# Worked variants of a minibinder against a DUF4242 domain protein

The target is a DUF4242 domain-containing protein from the bacterium Gulbenkiania. The binder is a minibinder of 91 residues.

Target sequence: MPLTLYVYFKLDETEPALIGSLADLTVAMQEDLAGSATCTRQALLRRRDDALTWMEIYEGIVDAEQFRSVLAEARSRYGLDRFGLIRHEEWFQPL

Starting binder sequence: MPELRRSTSEDREGSPDYGPELDGEWPYELVVRADTKRAKDVVRALGVEFNALYARSADGSSAVFWLRTEADQDAAAEALAPLVEEEEAAQ

The predicted pose of the binder on its target:
Amino acid sequence: MPLTLYVYFKLDETEPALIGSLADLTVAMQEDLAGSATCTRQALLRRRDDALTWMEIYEGIVDAEQFRSVLAEARSRYGLDRFGLIRHEEWFQPL
Amino acid sequence: MPELRRSTSEDREGSPDYGPELDGEWPYELVVRADTKRAKDVVRALGVEFNALYARSADGSSAVFWLRTEADQDAAAEALAPLVEEEEAAQ
């Protein structure tokens, strides 16, 4: 049964270069995850009306605990821990 | 896990670097889990140069400060420590 993970947070008054670095590192990590086959789709989005509210989406997850561990390790490898984000996670399953 | 964490660009050697001027001009990082307005006010009161990223979600808020010198990082960490202790005590 495939699971979907939504991860979201809001950035406040932050320098554009720092926002760009966070985005580039997140996308690079997501491309690496695509190669690992622990999820079937990954994306980084922002709200259309609020460019500083971001969402990470991961679909096709078979094992939530495994994926949470894989994602944490990937974030560490890509230096995302340096940004100290407190990400809110919501898990979904098919009806 | 850490409510207040510091690092330098040397600690991050080998990690992706998307901004040579950022790591070169602002090599001292300080991450704090705290109310972003309060954290900002504390560091601003020091009168040091800094760059910052502020973020929040339903689960809390955080700030990262980038500073030019180790002395500035030390001062900011010391000034922020009471804020971190206050949040830990409230848990």
């Amino acid at each position: 049964m495939p699971l979907t993970l939504y991860v979201y947070f809001k950035l406040d008054e932050t320098e554009p270069a720092l926002i760009g670095s966070l985005a580039d590192l997140t996308v690079a990590m997501q491309e690496d995850l695509a190669g690992s086959a622990t999820c079937t789709r990954q994306a980084l989005l922002r709200r259309r009306d609020d460019a500083l509210t971001w969402m990470e989406i991961y679909e096709g997850i078979v094992d939530a605990e495994q994926f949470r561990s894989v994602l944490a390790e990937a974030r560490s490898r890509y230096g995302l821990d340096r940004f100290g984000l407190i990400r809110h996670e919501e898990w979904f399953q098919p009806l | 896990m850490p409510e207040l964490r510091r690092s330098t660009s040397e600690d991050r050697e080998g990690s992706p670097d998307y901004g040579p001027e950022l790591d070169g001009e602002w090599p001292y990082e300080l991450v704090v889990r705290a109310d972003t307005k309060r954290a900002k006010d504390v560091v601003r009161a020091l009168g040091v140069e800094f760059n910052a990223l502020y973020a929040r979600s339903a689960d809390g808020s955080s700030a990262v400060f980038w500073l030019r010198t180790e002395a500035d990082q030390d001062a900011a960490a010391e000034a922020l420590a009471p804020l971190v202790e206050e949040e830990e005590a409230a848990q």

Nobody has made or assayed any binder described here; the structures and the effects on binding are all computed.

The site on the target combines three kinds of surface. There is a greasy patch built from L11, L18 and F83, with L25 nearby. There is a charged rim, with D12 and E13 on one side and R82 on the other. And there are exposed strand edges, at K10 and D12 and around G84 to H88, where a binder can form hydrogen bonds with the backbone. In the starting design, the binder's third strand (L53 to S57) runs along the target's K10 and D12. Its L53 and W66 cover the greasy patch, while D23 and E29 form salt bridges with the target's R82.

Each variant below is compared with the running best, which at first is the starting design. A substitution is carried forward only when its variant becomes the new running best.

1. What consequence does P20->R have for the binding of the binder to the target? Binding is predicted to become weaker, so the starting design remains the running best. P20 sits in a binder loop and has no steady contact with the target. The model does not place the arginine variant reliably enough to read new contacts from it. The contacts therefore don't explain the loss. One possibility is that replacing a rigid proline with a long, flexible, charged residue changes the loop itself.

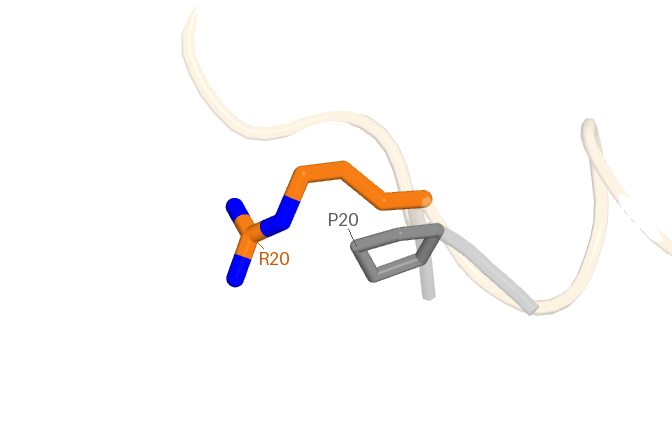
Close-up of P20->R laid onto the earlier design's pose, old side chain in gray and new one in orange; no target residue, which would be blue, is close enough to be drawn. These views use one predicted model apiece and draw its polar contacts as dashes; the text counts only contacts that most of the models share.

2. What is the expected binding outcome of G60->E? Probably diminished binding, and the running best stays as it is. G60 begins the binder's fourth strand, where it only grazes the target's I86. Once glutamate is there, the modelled pose is too uncertain to interpret. Glycine has no side chain, so a likely reason is that any larger residue here has to find room beside I86.

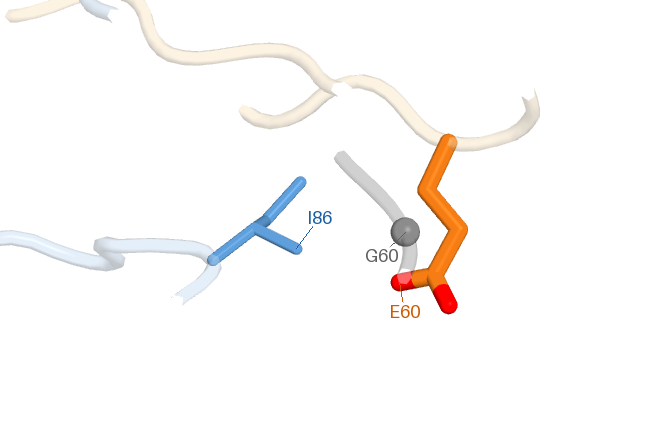
Close-up of G60->E beside target residue I86.

3. Before I put Y54->F on the order sheet, tell me: does it hurt binding to the target? Yes, binding is predicted to suffer badly, and the running best is kept. Y54 lies on the binder's third strand. Its backbone pairs with the backbone of the target's D12 and also hydrogen-bonds to T14, while its side chain rests against D12 and E13. Phenylalanine lacks only the hydroxyl group, and none of those contacts is known to need it. The variant gives no dependable pose, so the size of the drop goes unexplained.

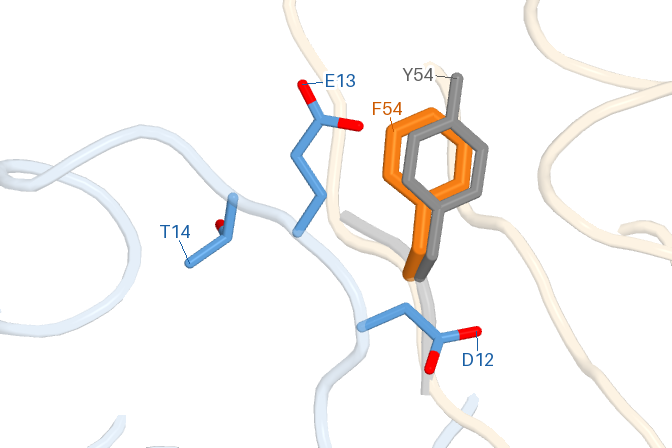
Close-up of Y54->F with target residues D12, E13 and T14.

4. Would it be possible for you to tell me how binding shifts, if at all, with the R5->Y variant of this binder? It is predicted to shift sharply downward, so R5 stays in the running best. R5 is on the binder's first strand, and its side chain hydrogen-bonds to the backbone of the target's D81. No trustworthy contacts can be read for tyrosine. Tyrosine is shorter than arginine and carries no charge, so it probably cannot replace that hydrogen bond.

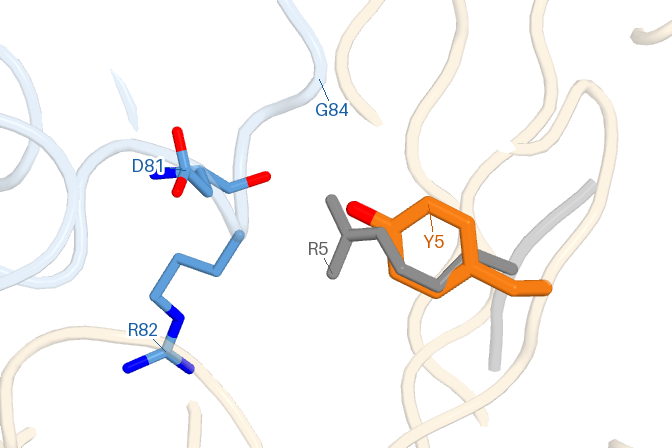
Close-up of R5->Y laid onto the earlier design's pose, with target residues D81, R82 and G84.

5. What does E29->T + Y54->L do to the strength of the complex? It is predicted to strengthen it, and this pair becomes the new running best. On the second strand, E29 had a salt bridge with the target's R82, which T29 merely grazes. On the third strand, L54 keeps the backbone pairing with D12 and the contact with E13, but loses the backbone hydrogen bond to T14. Elsewhere, the binder's P27 gains a backbone hydrogen bond to R82, A52 pairs with E15 through the backbone, and V31 settles against G84. R12 no longer touches R82. The new backbone bonds may outweigh the lost salt bridge, but the two substitutions came together and neither can be credited alone.

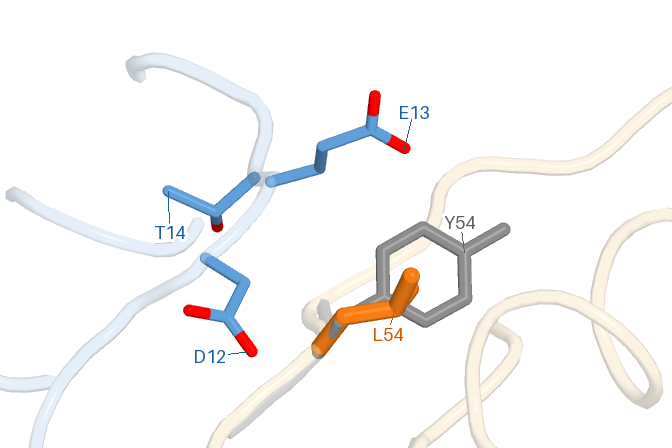
Close-up of Y54->L, from the variant E29->T + Y54->L, with target residues D12, E13 and T14.

6. What consequence does W66->F have for the binding of the binder to the target? Binding is predicted to become stronger, and F66 joins the running best. W66, on the fourth strand, lies over the target's L18, R82 and F83. The phenylalanine touches the same three residues. The one recorded loss is a hydrogen bond from the binder's Y18 side chain to the backbone of G79. The contacts alone don't account for the gain. A plausible inference is that the smaller ring covers the same greasy surface with less crowding.

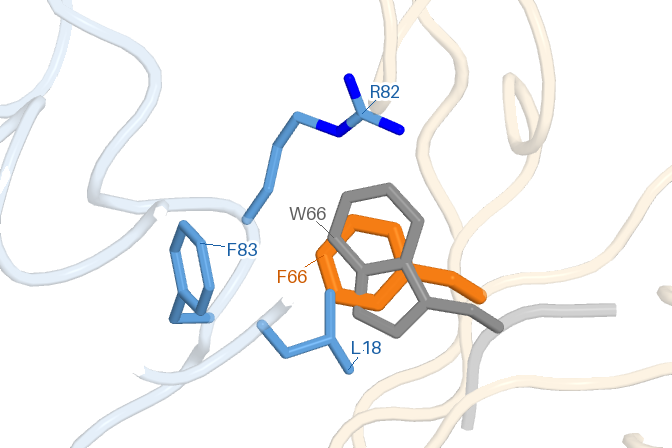
Close-up of W66->F with target residues L18, R82 and F83.

7. What is the expected binding outcome of W26->V + A52->M? Probably much diminished binding, so the running best does not change. W26 is a loop residue whose backbone hydrogen-bonds to the target's R82; V26 has no steady contact. A52, on the third strand, sits lightly near T14, E15 and L18, and M52 loses that place. The disruption spreads: D23 drops its salt bridge with R82, N51 leaves L18 and F66 leaves F83. Methionine is much larger than alanine and may not fit at this edge, but the pair cannot be separated.

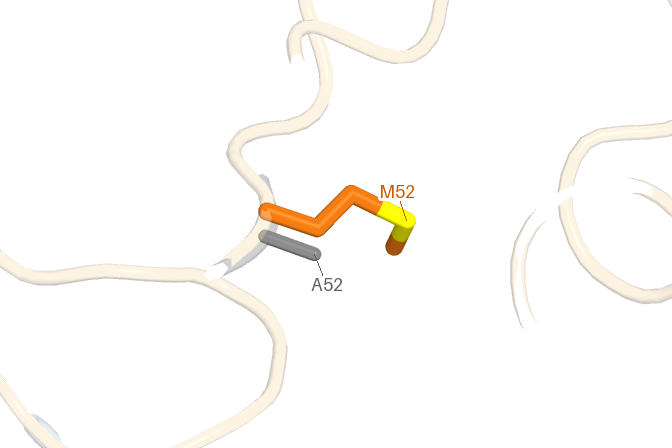
Close-up of A52->M, from the variant W26->V + A52->M, with the old binder laid onto the new pose; no target residue is close enough to be drawn.

8. Before I put G60->E on the order sheet, this time in the improved background, tell me: does it hurt binding to the target? Yes, binding is predicted to suffer severely, and G60 is retained. Here the pose can be read. E60 does lie against the target's I86, but its neighbors pay for it. R33 loses its contact with I86, while S57 loses both its contact with F9 and its side-chain hydrogen bond to the backbone of I86. The likely reason is that the added side chain takes up space those neighbors were using.

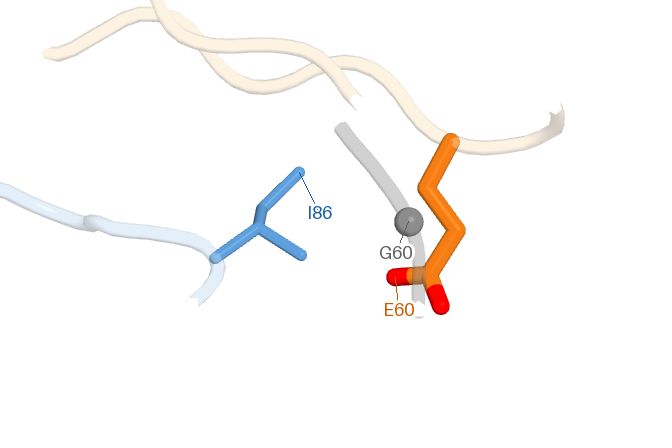
Close-up of G60->E in the later background, with target residue I86.

9. Would it be possible for you to tell me how binding shifts, if at all, with the E21->I variant of this binder? It isn't predicted to shift appreciably, and E21 stays in the running best. E21 is a loop residue with no steady contact. I21 reaches the target's A17, a small greasy residue that suits it. The binder's Y18 also moves against R82, and the side chain of T29 hydrogen-bonds to R82. These extra contacts bring no predicted gain, perhaps because they lie at the margin of the interface.

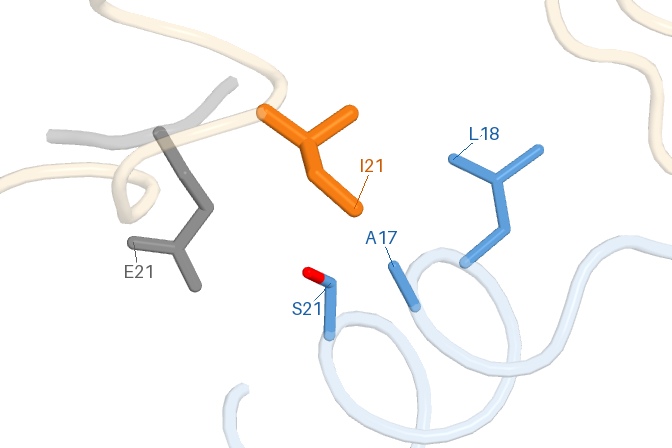
Close-up of E21->I with target residues A17, L18 and S21.

10. What does L53->I do to the strength of the complex? It is predicted to weaken it, so L53 stays. L53 sits on the third strand and reaches into the greasy patch, touching the target's L11, L18 and F83. Isoleucine is just as greasy and about the same size, but it branches closer to the backbone. It keeps L18 and F83 and loses L11. The change in shape probably explains the poorer fit.

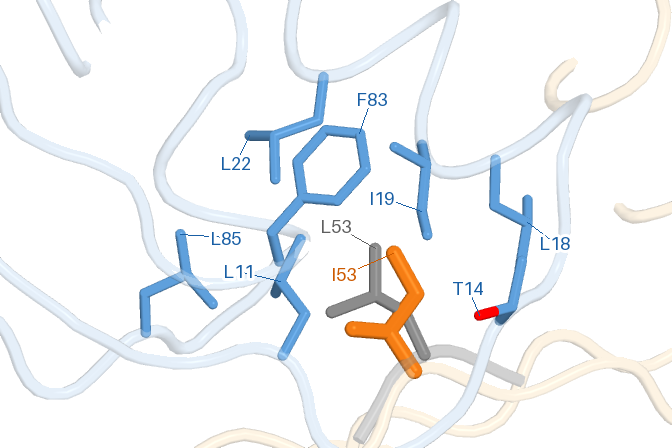
Close-up of L53->I with target residues L11, T14, L18, I19, L22, F83 and L85.

11. What consequence does G60->M have for the binding of the binder to the target? Binding is predicted to become far weaker, and the running best is unchanged. G60 again has only a light touch on the target's I86, and the methionine variant yields no pose worth interpreting. Methionine is uncharged and greasy, so charge cannot be the whole problem at this position. Bulk is the likelier one, since glutamate and methionine both add it.

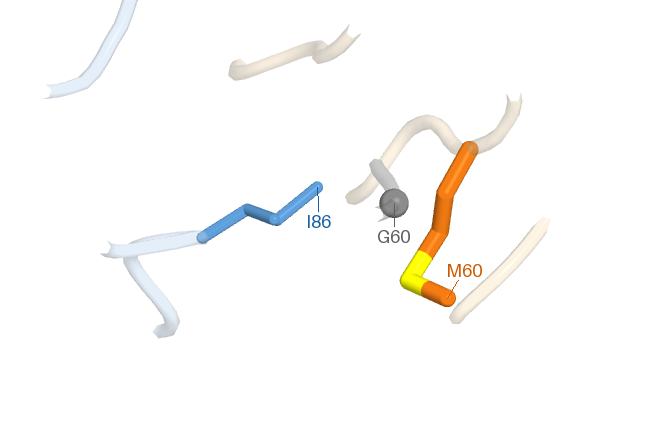
Close-up of G60->M with target residue I86.

12. What is the expected binding outcome of L54->I? Probably unchanged binding, so L54 remains in the running best. On the third strand, I54 keeps the backbone pairing with the target's D12, adds side-chain contact with D12 and gains a backbone hydrogen bond to T14. The binder's R33 also gains a side-chain hydrogen bond to the backbone of G84. The longer list of contacts isn't matched by a better prediction. The two residues are similar in size and greasiness, which fits a neutral result.

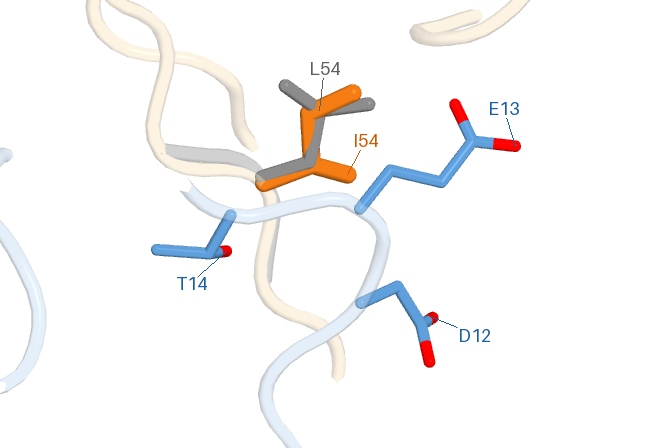
Close-up of L54->I with target residues D12, E13 and T14.

13. Before I put L53->F on the order sheet, tell me: does it hurt binding to the target? Yes, binding is predicted to suffer greatly, and L53 is kept. The ring of F53 actually meets more of the target than leucine did: L11, T14, L18, L22, F83 and L85. Meanwhile R5 loses its hydrogen bond to the backbone of D81, V31 leaves G84 and F66 leaves F83. Phenylalanine is larger than leucine, so it probably fills the patch at its neighbors' expense.

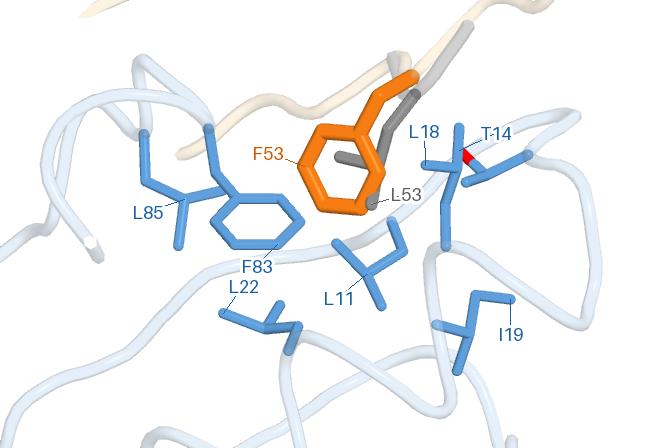
Close-up of L53->F with target residues L11, T14, L18, I19, L22, F83 and L85.

14. Would it be possible for you to tell me how binding shifts, if at all, with the P27->Y + S57->Y variant of this binder? It is predicted to shift steeply downward, and the running best stands. P27, in a loop, hydrogen-bonds to the target's R82 through its backbone. S57, on the third strand, rests on F9, and its side chain hydrogen-bonds to the backbone of I86. Neither tyrosine is placed dependably. Tyrosine is far larger than serine and may not fit so close to the target's strand, but the two effects cannot be told apart.

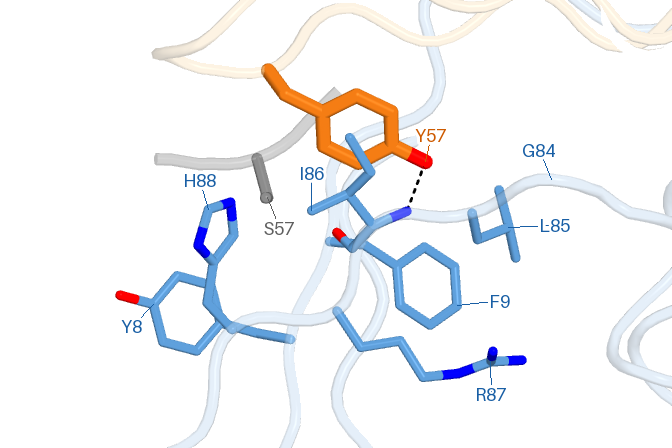
Close-up of S57->Y, from the variant P27->Y + S57->Y, with target residues Y8, F9, G84, L85, I86, R87 and H88.

15. What does T29->Y + S57->I do to the strength of the complex? It is predicted to weaken it drastically, so both original residues stay. T29, on the second strand, lies against the target's R82, while S57 holds its place beside F9 and I86. The new pose is too uncertain to give contacts. Isoleucine is bulkier than serine and its side chain cannot form a hydrogen bond, so the link to the backbone of I86 would be lost. How much T29->Y contributes is unknown.

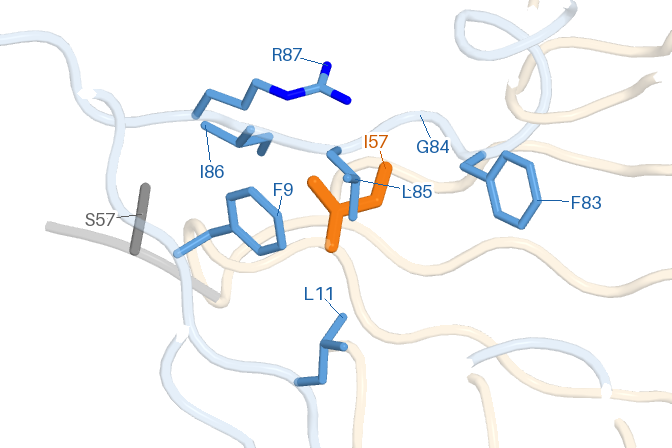
Close-up of S57->I, from the variant T29->Y + S57->I, laid onto the earlier design's pose, with target residues F9, L11, F83, G84, L85, I86 and R87.

16. What consequence does R12->K have for the binding of the binder to the target? None to speak of; binding is predicted to be essentially unchanged, and R12 stays. R12 is a loop residue resting on the target's G79. K12 has no steady contact, though the binder's Y18 gains a side-chain hydrogen bond to the backbone of G79. Lysine keeps the positive charge, so the character of this spot, not far from the target's R82, hardly changes.

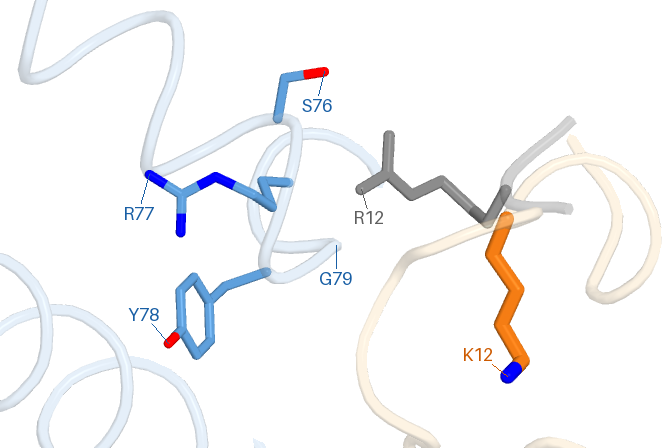
Close-up of R12->K with target residues S76, R77, Y78 and G79.

17. What is the expected binding outcome of R12->Y? Probably improved binding, and Y12 enters the running best. The tyrosine keeps the contact with the target's G79 and adds one with R82. Nearby, the side chain of S15 hydrogen-bonds to the backbone of G79, and that of T29 hydrogen-bonds to R82. A likely reason is that an aromatic ring can lie against an arginine, whereas a positively charged side chain is repelled by it.

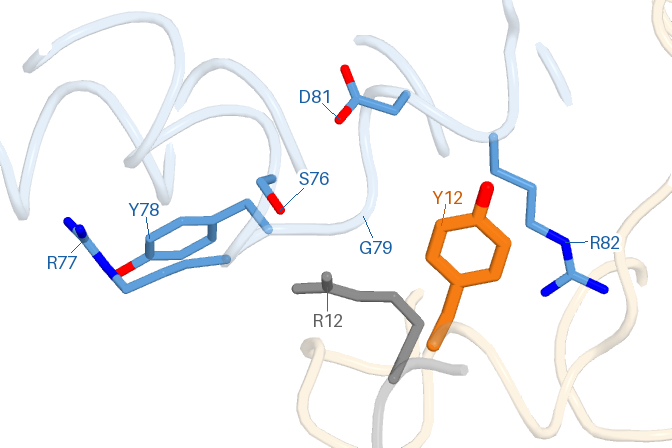
Close-up of R12->Y with target residues S76, R77, Y78, G79, D81 and R82.

18. Before I put Y18->W + A55->P on the order sheet, tell me: does it hurt binding to the target? Yes, binding is predicted to suffer heavily, and neither substitution is carried forward. Y18, in a loop, has a backbone hydrogen bond to the target's S21 and touches D24, L25 and A28. W18 keeps only L25 and A28. On the third strand, A55 sits lightly near K10, L11 and L85; P55 rests on L85, and S57 gains contact with I86. Proline has no backbone N-H and generally suits strands poorly, which may matter here, but the pair leaves the blame undivided.

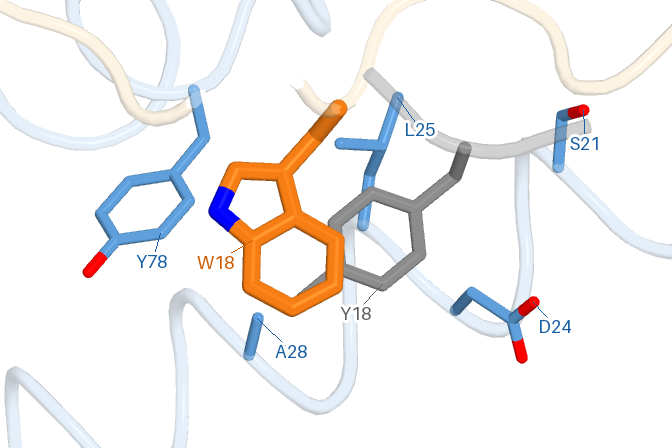
Close-up of Y18->W, from the variant Y18->W + A55->P, with target residues S21, D24, L25, A28 and Y78.

19. Would it be possible for you to tell me how binding shifts, if at all, with the L22->F + A55->S variant of this binder? It is predicted to shift downward, and the running best holds. L22, a loop residue, touches the target's S21 and F83; F22 gives up both for L18. S55 stays as lightly placed as A55 was, and S57 loses its contact with H88. The larger ring at position 22 may not fit where leucine did, but the serine's share cannot be ruled out.

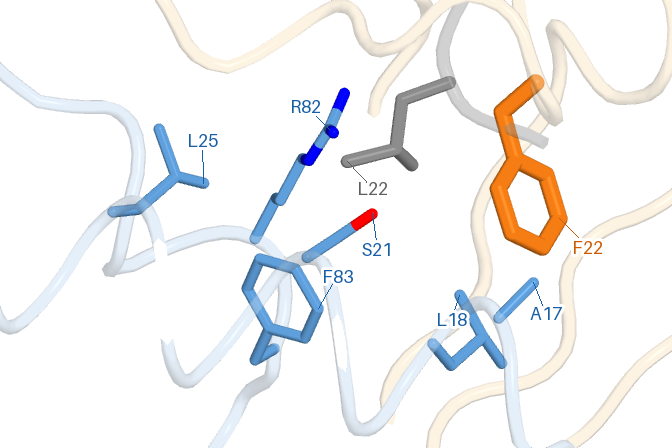
Close-up of L22->F, from the variant L22->F + A55->S, with target residues A17, L18, S21, L25, R82 and F83.

The best design overall is therefore the one reached with R12->Y, which also carries E29->T, Y54->L and W66->F. It is predicted to bind far better than the starting design, with a confidently modelled interface.

Final binder sequence: MPELRRSTSEDYEGSPDYGPELDGEWPYTLVVRADTKRAKDVVRALGVEFNALLARSADGSSAVFFLRTEADQDAAAEALAPLVEEEEAAQ

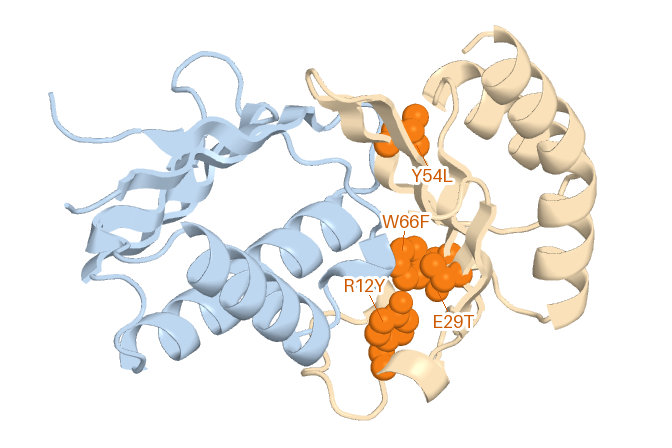
The whole final complex, target in pale blue and binder in pale orange, with the side chains that differ from the start shown as orange spheres.

What, then, does this target want from a binder? The predictions favor a third strand that lies along the target's edge, with backbone pairing from A52 to E15, L54 to D12 and R56 to K10. Within that strand, position 53 needs leucine for the patch of L11, L18 and F83: isoleucine fares worse and phenylalanine far worse. Position 54 accepts leucine or isoleucine about equally, while phenylalanine fares badly in the starting design for reasons the contacts don't show. Position 57 seems to need a small polar residue beside F9 and I86, although both replacements were tested alongside other substitutions.

Around the target's R82, the predictions favor an aromatic ring over a positive charge at position 12. They also favor phenylalanine over tryptophan at position 66. Threonine at position 29 belongs to the best design, but its own share of the gain is unknown. On the first strand, R5 appears worth keeping for its hydrogen bond to the backbone of D81.

The clearest thing to avoid is bulk at G60, where glutamate and methionine are both predicted to do harm. More contacts are not a reliable guide either: F53 touches more of the target than L53 and is still predicted to bind far worse. A new side chain has to fit without displacing the neighbors that already hold the interface together.